Client: The target is an RNA-binding protein from a Planctomycetota bacterium: MAGSNEISRRDGLTLAQAVKAAGLAETGGQGKFIIREGQIRVNGVPETKPGAQLKVGDRIAMDGEPEWIVTE

The starting nanobody, numbered sequentially along its chain, is: QVQLVESGGGLVQAGGSLRLSCAASGFISSSDLMAWYRQAPGKEREWVAAIVEAFGVIRYADSVKGRFTISRDNAKNTVYLQMNSLKPEDTAVYYCNVEDLGSDDDSYQYWGQGTQVTVSA

Backbone model:
């Protein structure tokens, strides 16, 4: 019930962590692979760096999956 | 080294409720992904619910939304799955899973031994 498809970055959040937490990948290794292939978009633009730090308001998307938003 | 022990399974009539527990030993960070999976006879293991407390994420499989609730008690190092309105289709061995999301190593996962849930018509 609480904020579906929202991820808090309170202590910092990388794209790889977000992809795994959101269930967009089955394993951490798969998450890094799909990021490096450009399957994950941040604010509509492919992001290929698994270690990219996410900011409040960033939107994370993958084809065929619900979009996720980064919050406080 | 983390060890996970599930409990709370059993036999229940359709429409009933059960609460599963997963007690963890060792290090469990608030940023770890804690999840429940289940496996029915002759079927592949399927994901049921997940929580990542540090990131405020709680997710459910469509088949259990509105009926199951995952929660975490950090003081007891324990994750719960409250299962309401149970159906015969929920019959399975339920497994607890913990994954460290902060490691640069490929994901570091721990699995419990499972607890049987049987829902009779």
């Amino acid at each position: 019930m609480a904020g579906s498809n929202e991820i808090s970055r309170r202590d910092g959040l990388t794209l790889a962590q977000a992809v795994k937490a959101a269930g967009l990948a089955e394993t951490g290794g798969q998450g890094k692979f799909i990021i490096r292939e450009g399957q994950i978009r941040v604010n509509g633009v492919p992001e290929t760096k698994p270690g990219a730090q996410l900011k409040v308001g960033d939107r994370i998307a993958m084809d065929g999956e619900p979009e996720w938003i980064v919050t406080e | 080294q983390v060890q996970l022990v599930e409990s709370g399974g059993g036999l229940v009539q359709a429409g009933g409720s059960l609460r599963l527990s997963c007690a963890a030993s060792g290090f469990i960070s608030s940023s770890d992904l804690m999840a429940w999976y289940r496996q029915a006879p002759g079927k592949e293991r399927e994901w049921v619910a997940a929580i990542v407390e540090a990131f405020g994420v709680i997710r459910y499989a469509d088949s259990v939304k509105g009926r199951f609730t995952i929660s975490r008690d950090n003081a007891k190092n324990t994750v719960y799955l409250q299962m309401n309105s149970l159906k015969p289709e929920d019959t399975a061995v339920y497994y607890c899973n913990v994954e460290d999301l902060g490691s640069d190593d490929d994901s570091y996962q721990y699995w419990g031994q499972g607890t049987q849930v049987t829902v009779s018509a």

Consultant: All structures and effects discussed here come from computation, not from experiment.

Client: In the binder, CDR2's F55 rests against target I7, L13 and Q17 and shares a backbone hydrogen bond with S8, while CDR3's D106 grazes target G29. What is your verdict on F55P/D106S: a help, a hindrance, or neither?

Consultant: A predicted hindrance, so the parent sequence stays. The mutant cannot be placed reliably on the target. Proline lacks both an aromatic ring and a backbone NH, which may matter at 55, but the two edits cannot be separated.

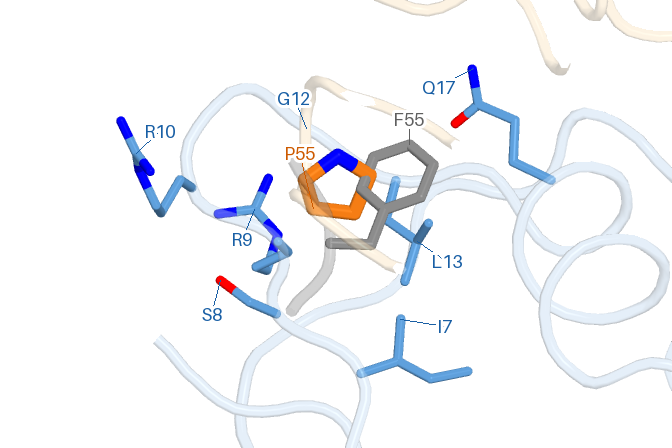
F55P is shown with target I7, S8, L13 and Q17, with the old side chain gray, the new one orange and target residues blue. Each close-up shows one of several predicted models, with close polar atoms joined by dashes; a bond that most other predictions lack is treated as absent in the text.

Client: Binder G56, in CDR2, just brushes target E6 and S8. Judge the G56P mutant: does binding drop?

Consultant: Yes, predicted binding drops, and no dependable complex emerges. Proline's rigid backbone may distort the loop beside binder F55's hydrogen bond.

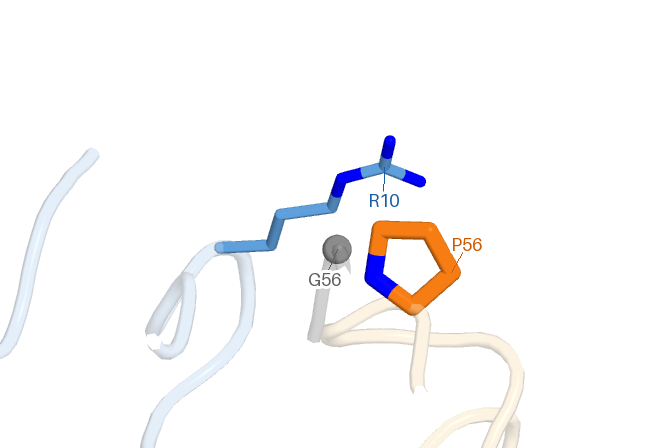
G56P is shown with target R10.

Client: Binder L33, in CDR1, lies against target K20, and S103, in CDR3, skims target K32. Would L33E/S103P be considered affinity-maturing?

Consultant: Yes, predicted affinity matures greatly, and this becomes the parent sequence. E33 keeps the contact with K20 and adds a salt bridge, while P103 still only skims K32. Binder R59 now reaches target G23 and nears K20's like charge, and binder E99 meets target T27. Pairing an acid with the lysine is a plausible reason, though proline may also steady CDR3.

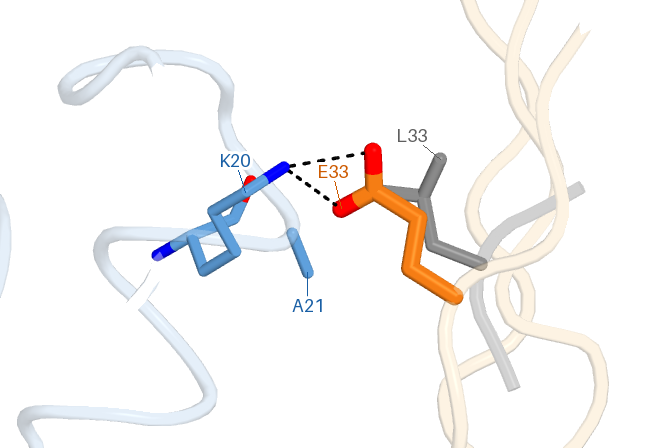
L33E is shown with target K20 and A21.

Client: Binder E33 now holds that salt bridge to target K20. Would E33A likely compromise the binder's hold?

Consultant: Yes, severely, by prediction, and the binding arrangement becomes uncertain. Alanine has neither the charge nor the reach to engage the lysine, which suggests this parent sequence depends heavily on E33.

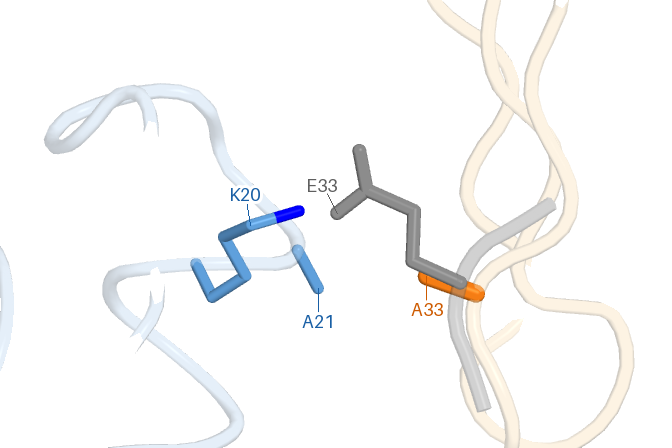
E33A is shown with target K20 and A21.

Client: Binder S31, in CDR1, lightly touches target Q17, and F55 sits among target I7, L13 and Q17. Is S31L/F55Y harmful or helpful?

Consultant: Very harmful, the predictions suggest, with no trustworthy complex to inspect. Tyrosine's hydroxyl may suit that largely hydrophobic patch poorly, or leucine may crowd the edge of the interface.

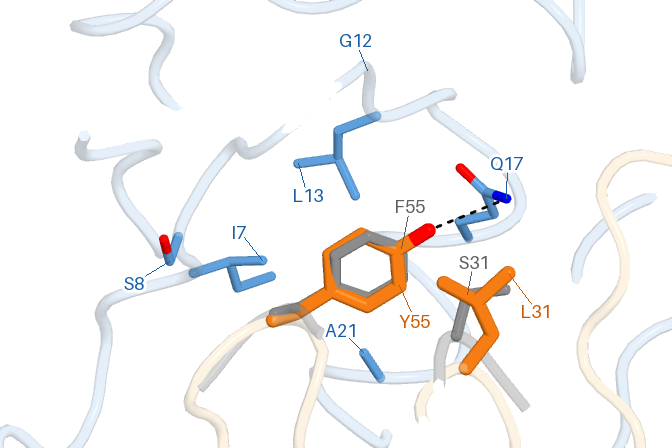
S31L/F55Y is shown with target I7, L13, Q17 and A21.

Client: Binder D104, in CDR3, hydrogen-bonds through its backbone to target K32. Could you give me your verdict on D104G?

Consultant: Neither help nor hindrance in the model, so the parent sequence stands. Glycine keeps the same bond, which presumably needs no side chain.

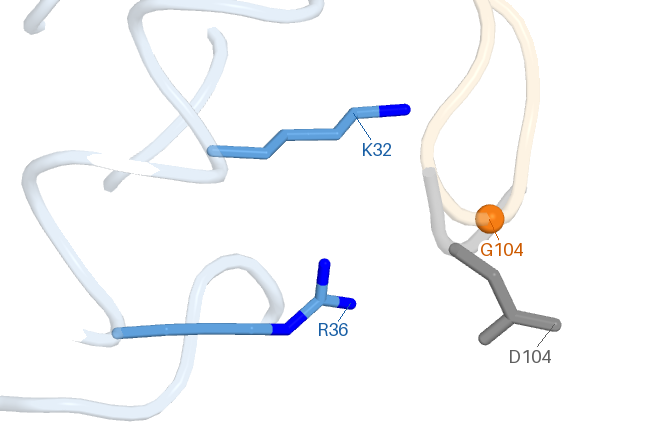
D104G is shown with target K32 and R36.

Client: Judge D104L, at that same backbone contact with target K32: does binding drop?

Consultant: No, predicted binding holds steady, and the edit is not kept. The bond persists and leucine finds no new partner. Acidic, tiny and hydrophobic residues all seem acceptable here.

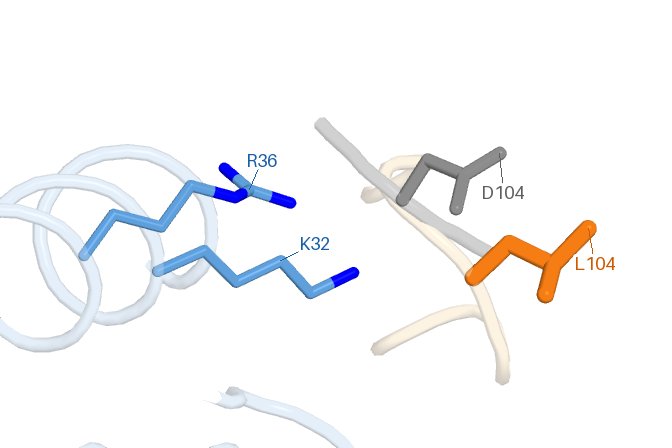
D104L is shown with target K32 and R36.

Client: Back to binder E33, the partner of target K20. Would E33I count as affinity-maturing?

Consultant: No, it sharply erodes predicted affinity, and the mutant finds no convincing position on the target. Isoleucine cannot form the salt bridge. The original leucine could not either, yet gave a defined complex, so shape or the surrounding sequence may also matter.

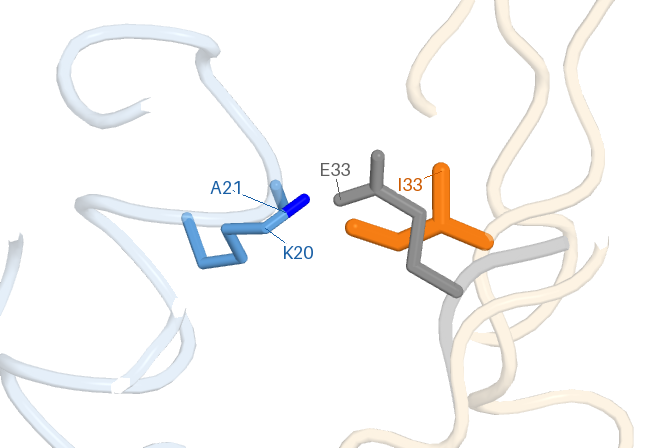
E33I is shown with target K20 and A21.

Client: In the current parent sequence, G56 has no consistent target contact. Would G56R likely compromise the hold?

Consultant: Unlikely; the modelled hold tightens, and R56 joins the parent sequence. It lies against target S8, although it also approaches the positive charge of target R10. The added contact may outweigh the repulsion. Unlike proline, arginine also leaves the backbone relatively free.

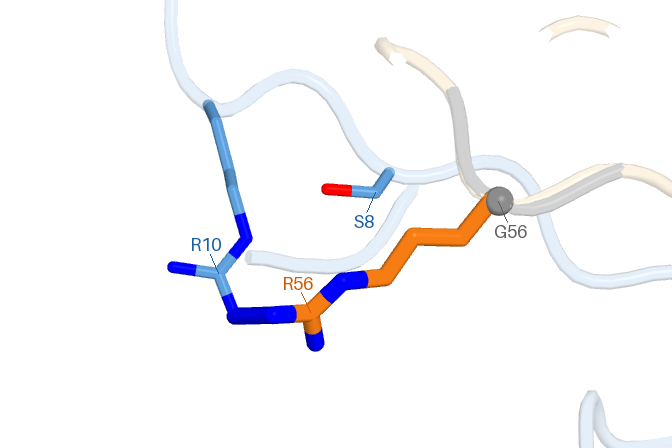
G56R is shown with target S8 and R10.

Client: Binder R59, in CDR2, hydrogen-bonds to the backbone of target A21, contacts A22, G23 and W68, and sits near the like-charged K20. Is R59L harmful or helpful?

Consultant: Very harmful in the prediction, which no longer settles on a complex. Leucine removes the like charge, but it is shorter and its side chain cannot donate a hydrogen bond. Arginine's reach and bonding at the end of this target helix probably matter more.

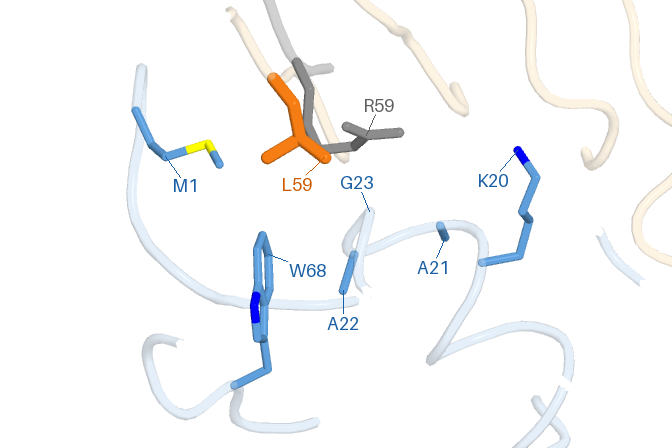
R59L is shown with target K20, A21, A22, G23 and W68.

Client: Binder R56 touches target S8 near R10, and G102, in CDR3, grazes target K32. Is R56Y/G102Q a help, a hindrance, or neither?

Consultant: A computed hindrance. Y56 contacts S8 and R10 and hydrogen-bonds to R10, while Q102 makes a backbone hydrogen bond to K32. Those contacts look favorable and do not explain the decline. Losing glycine's flexibility in CDR3 is one possibility.

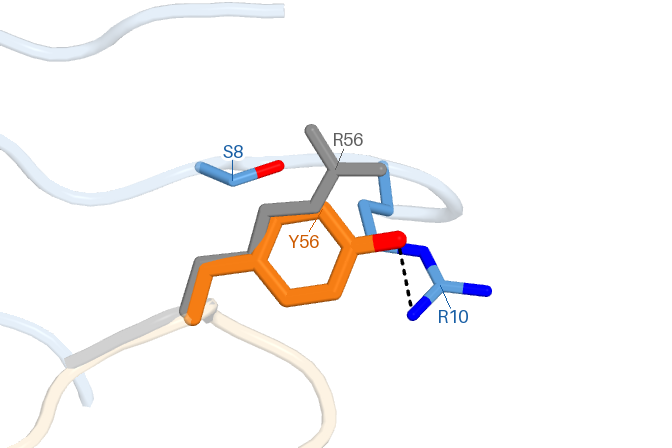
R56Y is shown with target S8 and R10.

Client: Binder L101, in CDR3, leans on target Q17, K20 and G28, and D104 has its backbone bond to target K32. Judge L101M/D104T: does binding drop?

Consultant: No, it is expected to stay level, and neither edit is carried forward. M101 keeps Q17 and K20 and trades G28 for A16, while T104 has no lasting contact. Methionine may be a fair substitute for leucine, and even the bond at 104 looks dispensable.

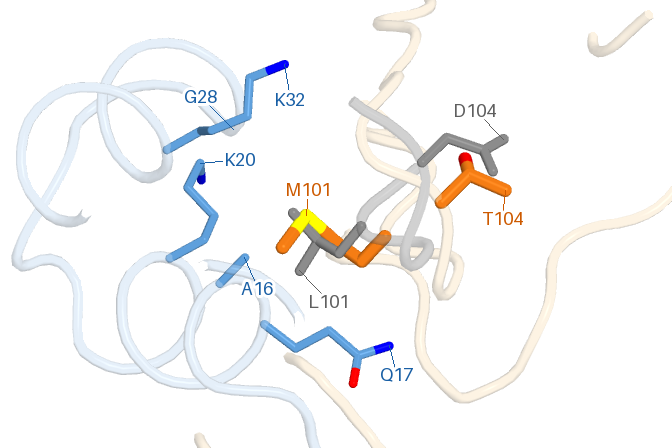
L101M/D104T is shown with target A16, Q17, K20, G28 and K32.

Client: Binder E33 pairs with target K20, and V52, in CDR2, sits against target A21. Would E33Q/V52S mature affinity?

Consultant: No, computed affinity erodes badly. Q33 offers K20 a hydrogen bond in place of the salt bridge, and S52 hardly reaches A21. Both a charge pair and a hydrophobic contact are diminished, so either could be responsible.

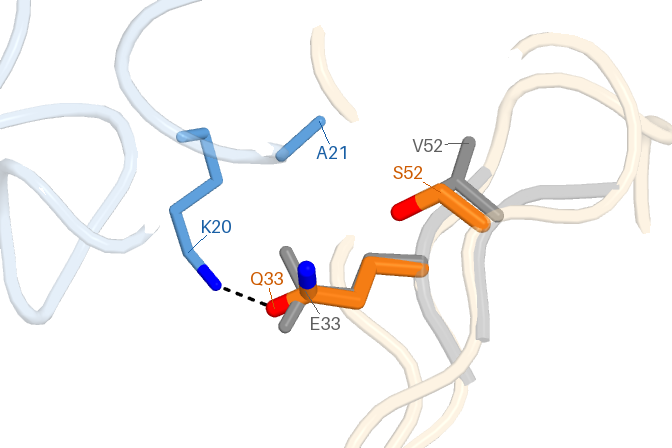
E33Q/V52S is shown with target K20 and A21.

Client: In CDR3, D104 bonds to target K32, and S107 brushes target G28 and G29. Would D104S/S107F compromise the hold?

Consultant: Unlikely; the predicted hold stays about the same, as does the parent sequence. F107 settles against target A16, G28 and K32, but S104 only grazes K32 and binder L101 loses target Q17. The gains and losses may cancel.

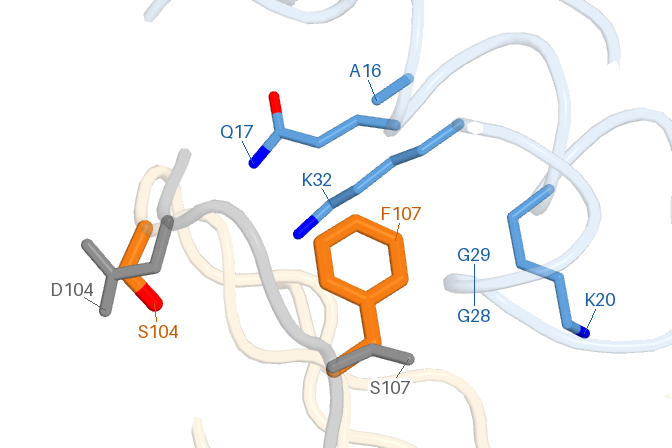
D104S/S107F is shown with target A16, Q17, K20, G28 and K32.

Client: Binder L101 contacts target Q17, K20 and G28. Is L101I harmful or helpful?

Consultant: Very helpful, according to the prediction, and I101 enters the parent sequence. It keeps Q17 and K20 and gives up G28, while binder P103 gains contacts with target T14, P50 and G51. Isoleucine branches closer to the backbone, which may reposition CDR3 so that the proline meets those target loops.

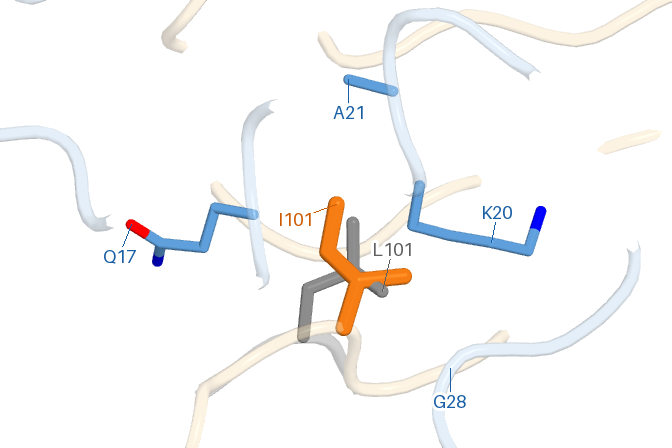
L101I is shown with target Q17, K20, A21 and G28.

Client: Binder S107 now only skims target K32. What is your verdict on S107V?

Consultant: A hindrance to predicted binding. V107 presses against target G28 and K32, binder I101 picks up G28, and binder D106 makes a backbone bond to K32. However, P103 loses target T14, P50 and G51. The loop seems to exchange a more valuable patch for a lesser one.

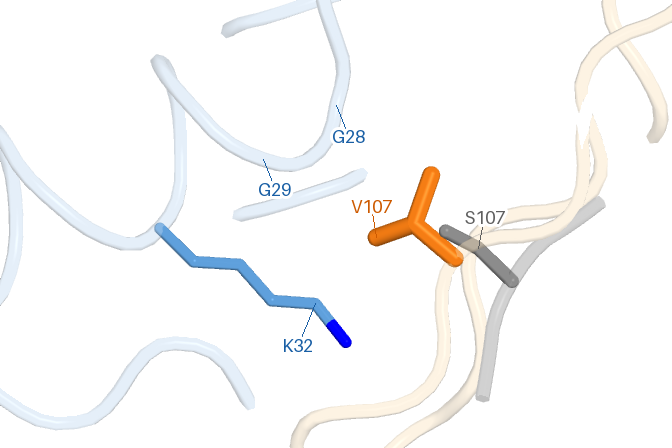
S107V is shown with target G28, G29 and K32.

Client: Binder S31 lightly touches target Q17, and V52 rests on target A21. Judge S31E/V52W: does binding drop?

Consultant: Yes, modelled binding drops steeply. E31 remains marginal, while W52 contacts target K20 and A21, and binder I101 gains target A16 and G28. But binder V57 and R59 both lose target W68, and P103 loses target T14. Tryptophan's bulk may wedge the surfaces apart, though the glutamate could share the blame.

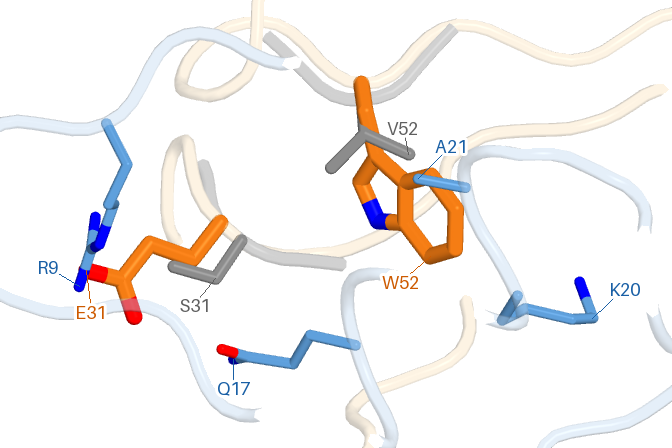
S31E/V52W is shown with target Q17, K20 and A21.

Client: Would V52A alone, at that same contact with target A21, be affinity-maturing?

Consultant: No, it strongly erodes predicted affinity. A52 scarcely meets A21, binder R59 loses target W68, and P103 loses target T14 and P50. New contacts from I101 to target A16 and G28, and from D106 to target K32, do not compensate. With the serine and tryptophan mutants, this suggests valine's size fits the spot closely.

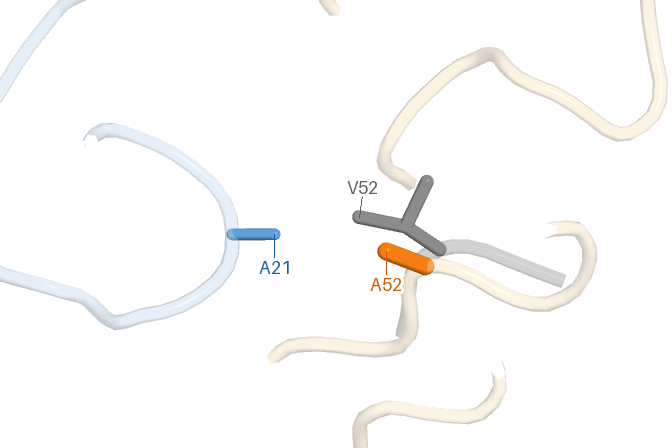
V52A is shown with target A21.

Client: Binder F55 contacts target I7, L13 and Q17 and bonds to the S8 backbone, while P103 lies against target T14, P50 and G51. Would F55M/P103G compromise the hold?

Consultant: Yes, the predicted hold weakens greatly. M55 keeps phenylalanine's contacts, but G103 leaves proline's patch and makes a backbone bond to target K32. Binder I101 also bonds to K32 and meets target A16, while D104 loses its bond. Binder A54 reaches target D11, but V57 and R59 lose target W68. Two rigid rings give way to flexible residues, and either edit might loosen the fit.

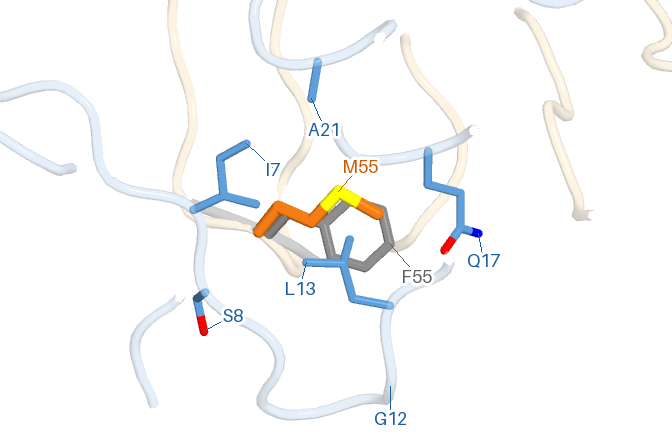
F55M is shown with target I7, S8, L13 and Q17.

Client: Which design comes out best overall?

Consultant: The one carrying L33E/G56R/L101I/S103P, which is predicted to bind far better than the start, with a confidently modelled interface: QVQLVESGGGLVQAGGSLRLSCAASGFISSSDEMAWYRQAPGKEREWVAAIVEAFRVIRYADSVKGRFTISRDNAKNTVYLQMNSLKPEDTAVYYCNVEDIGPDDDSYQYWGQGTQVTVSA

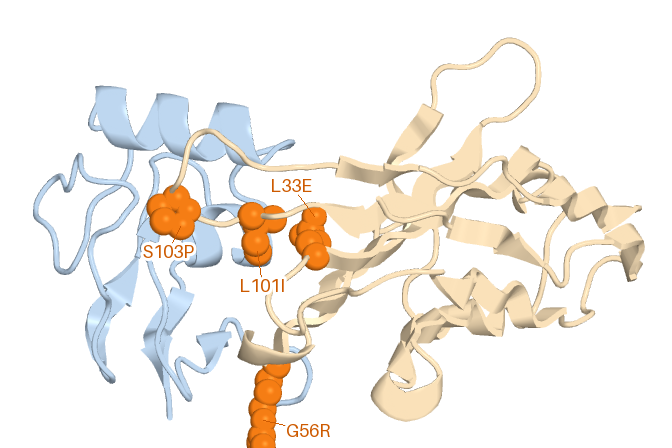
The whole final complex is shown with the target pale blue, the binder pale orange and the side chains that differ from the start as orange spheres.

Client: What does this target want from a binder?

Consultant: The predictions favor a close fit around the target helix bearing Q17, K20 and A21. That means glutamate at binder 33 to pair with K20, valine at 52 against A21, and isoleucine at 101 against Q17 and K20. Arginine at 59 bonds to the A21 backbone and, with binder V57, contacts target W68.

Beside that helix, they favor arginine at 56 against target S8 and phenylalanine at 55 against target I7 and L13, though 55 is only ever changed alongside another edit. In CDR3, they favor proline at 103 lying against target T14, P50 and G51. Binder E99 also meets target T27 and G28, and D105 forms a salt bridge with target R36, but neither is tested by an edit. Position 104 appears tolerant.

The predictions argue against removing the charge at 33, shrinking or greatly enlarging 52, and placing proline in the 55–56 stretch or leucine at 59. Extra contacts around target G28 and K32 do not appear worth having when they pull P103 off its patch.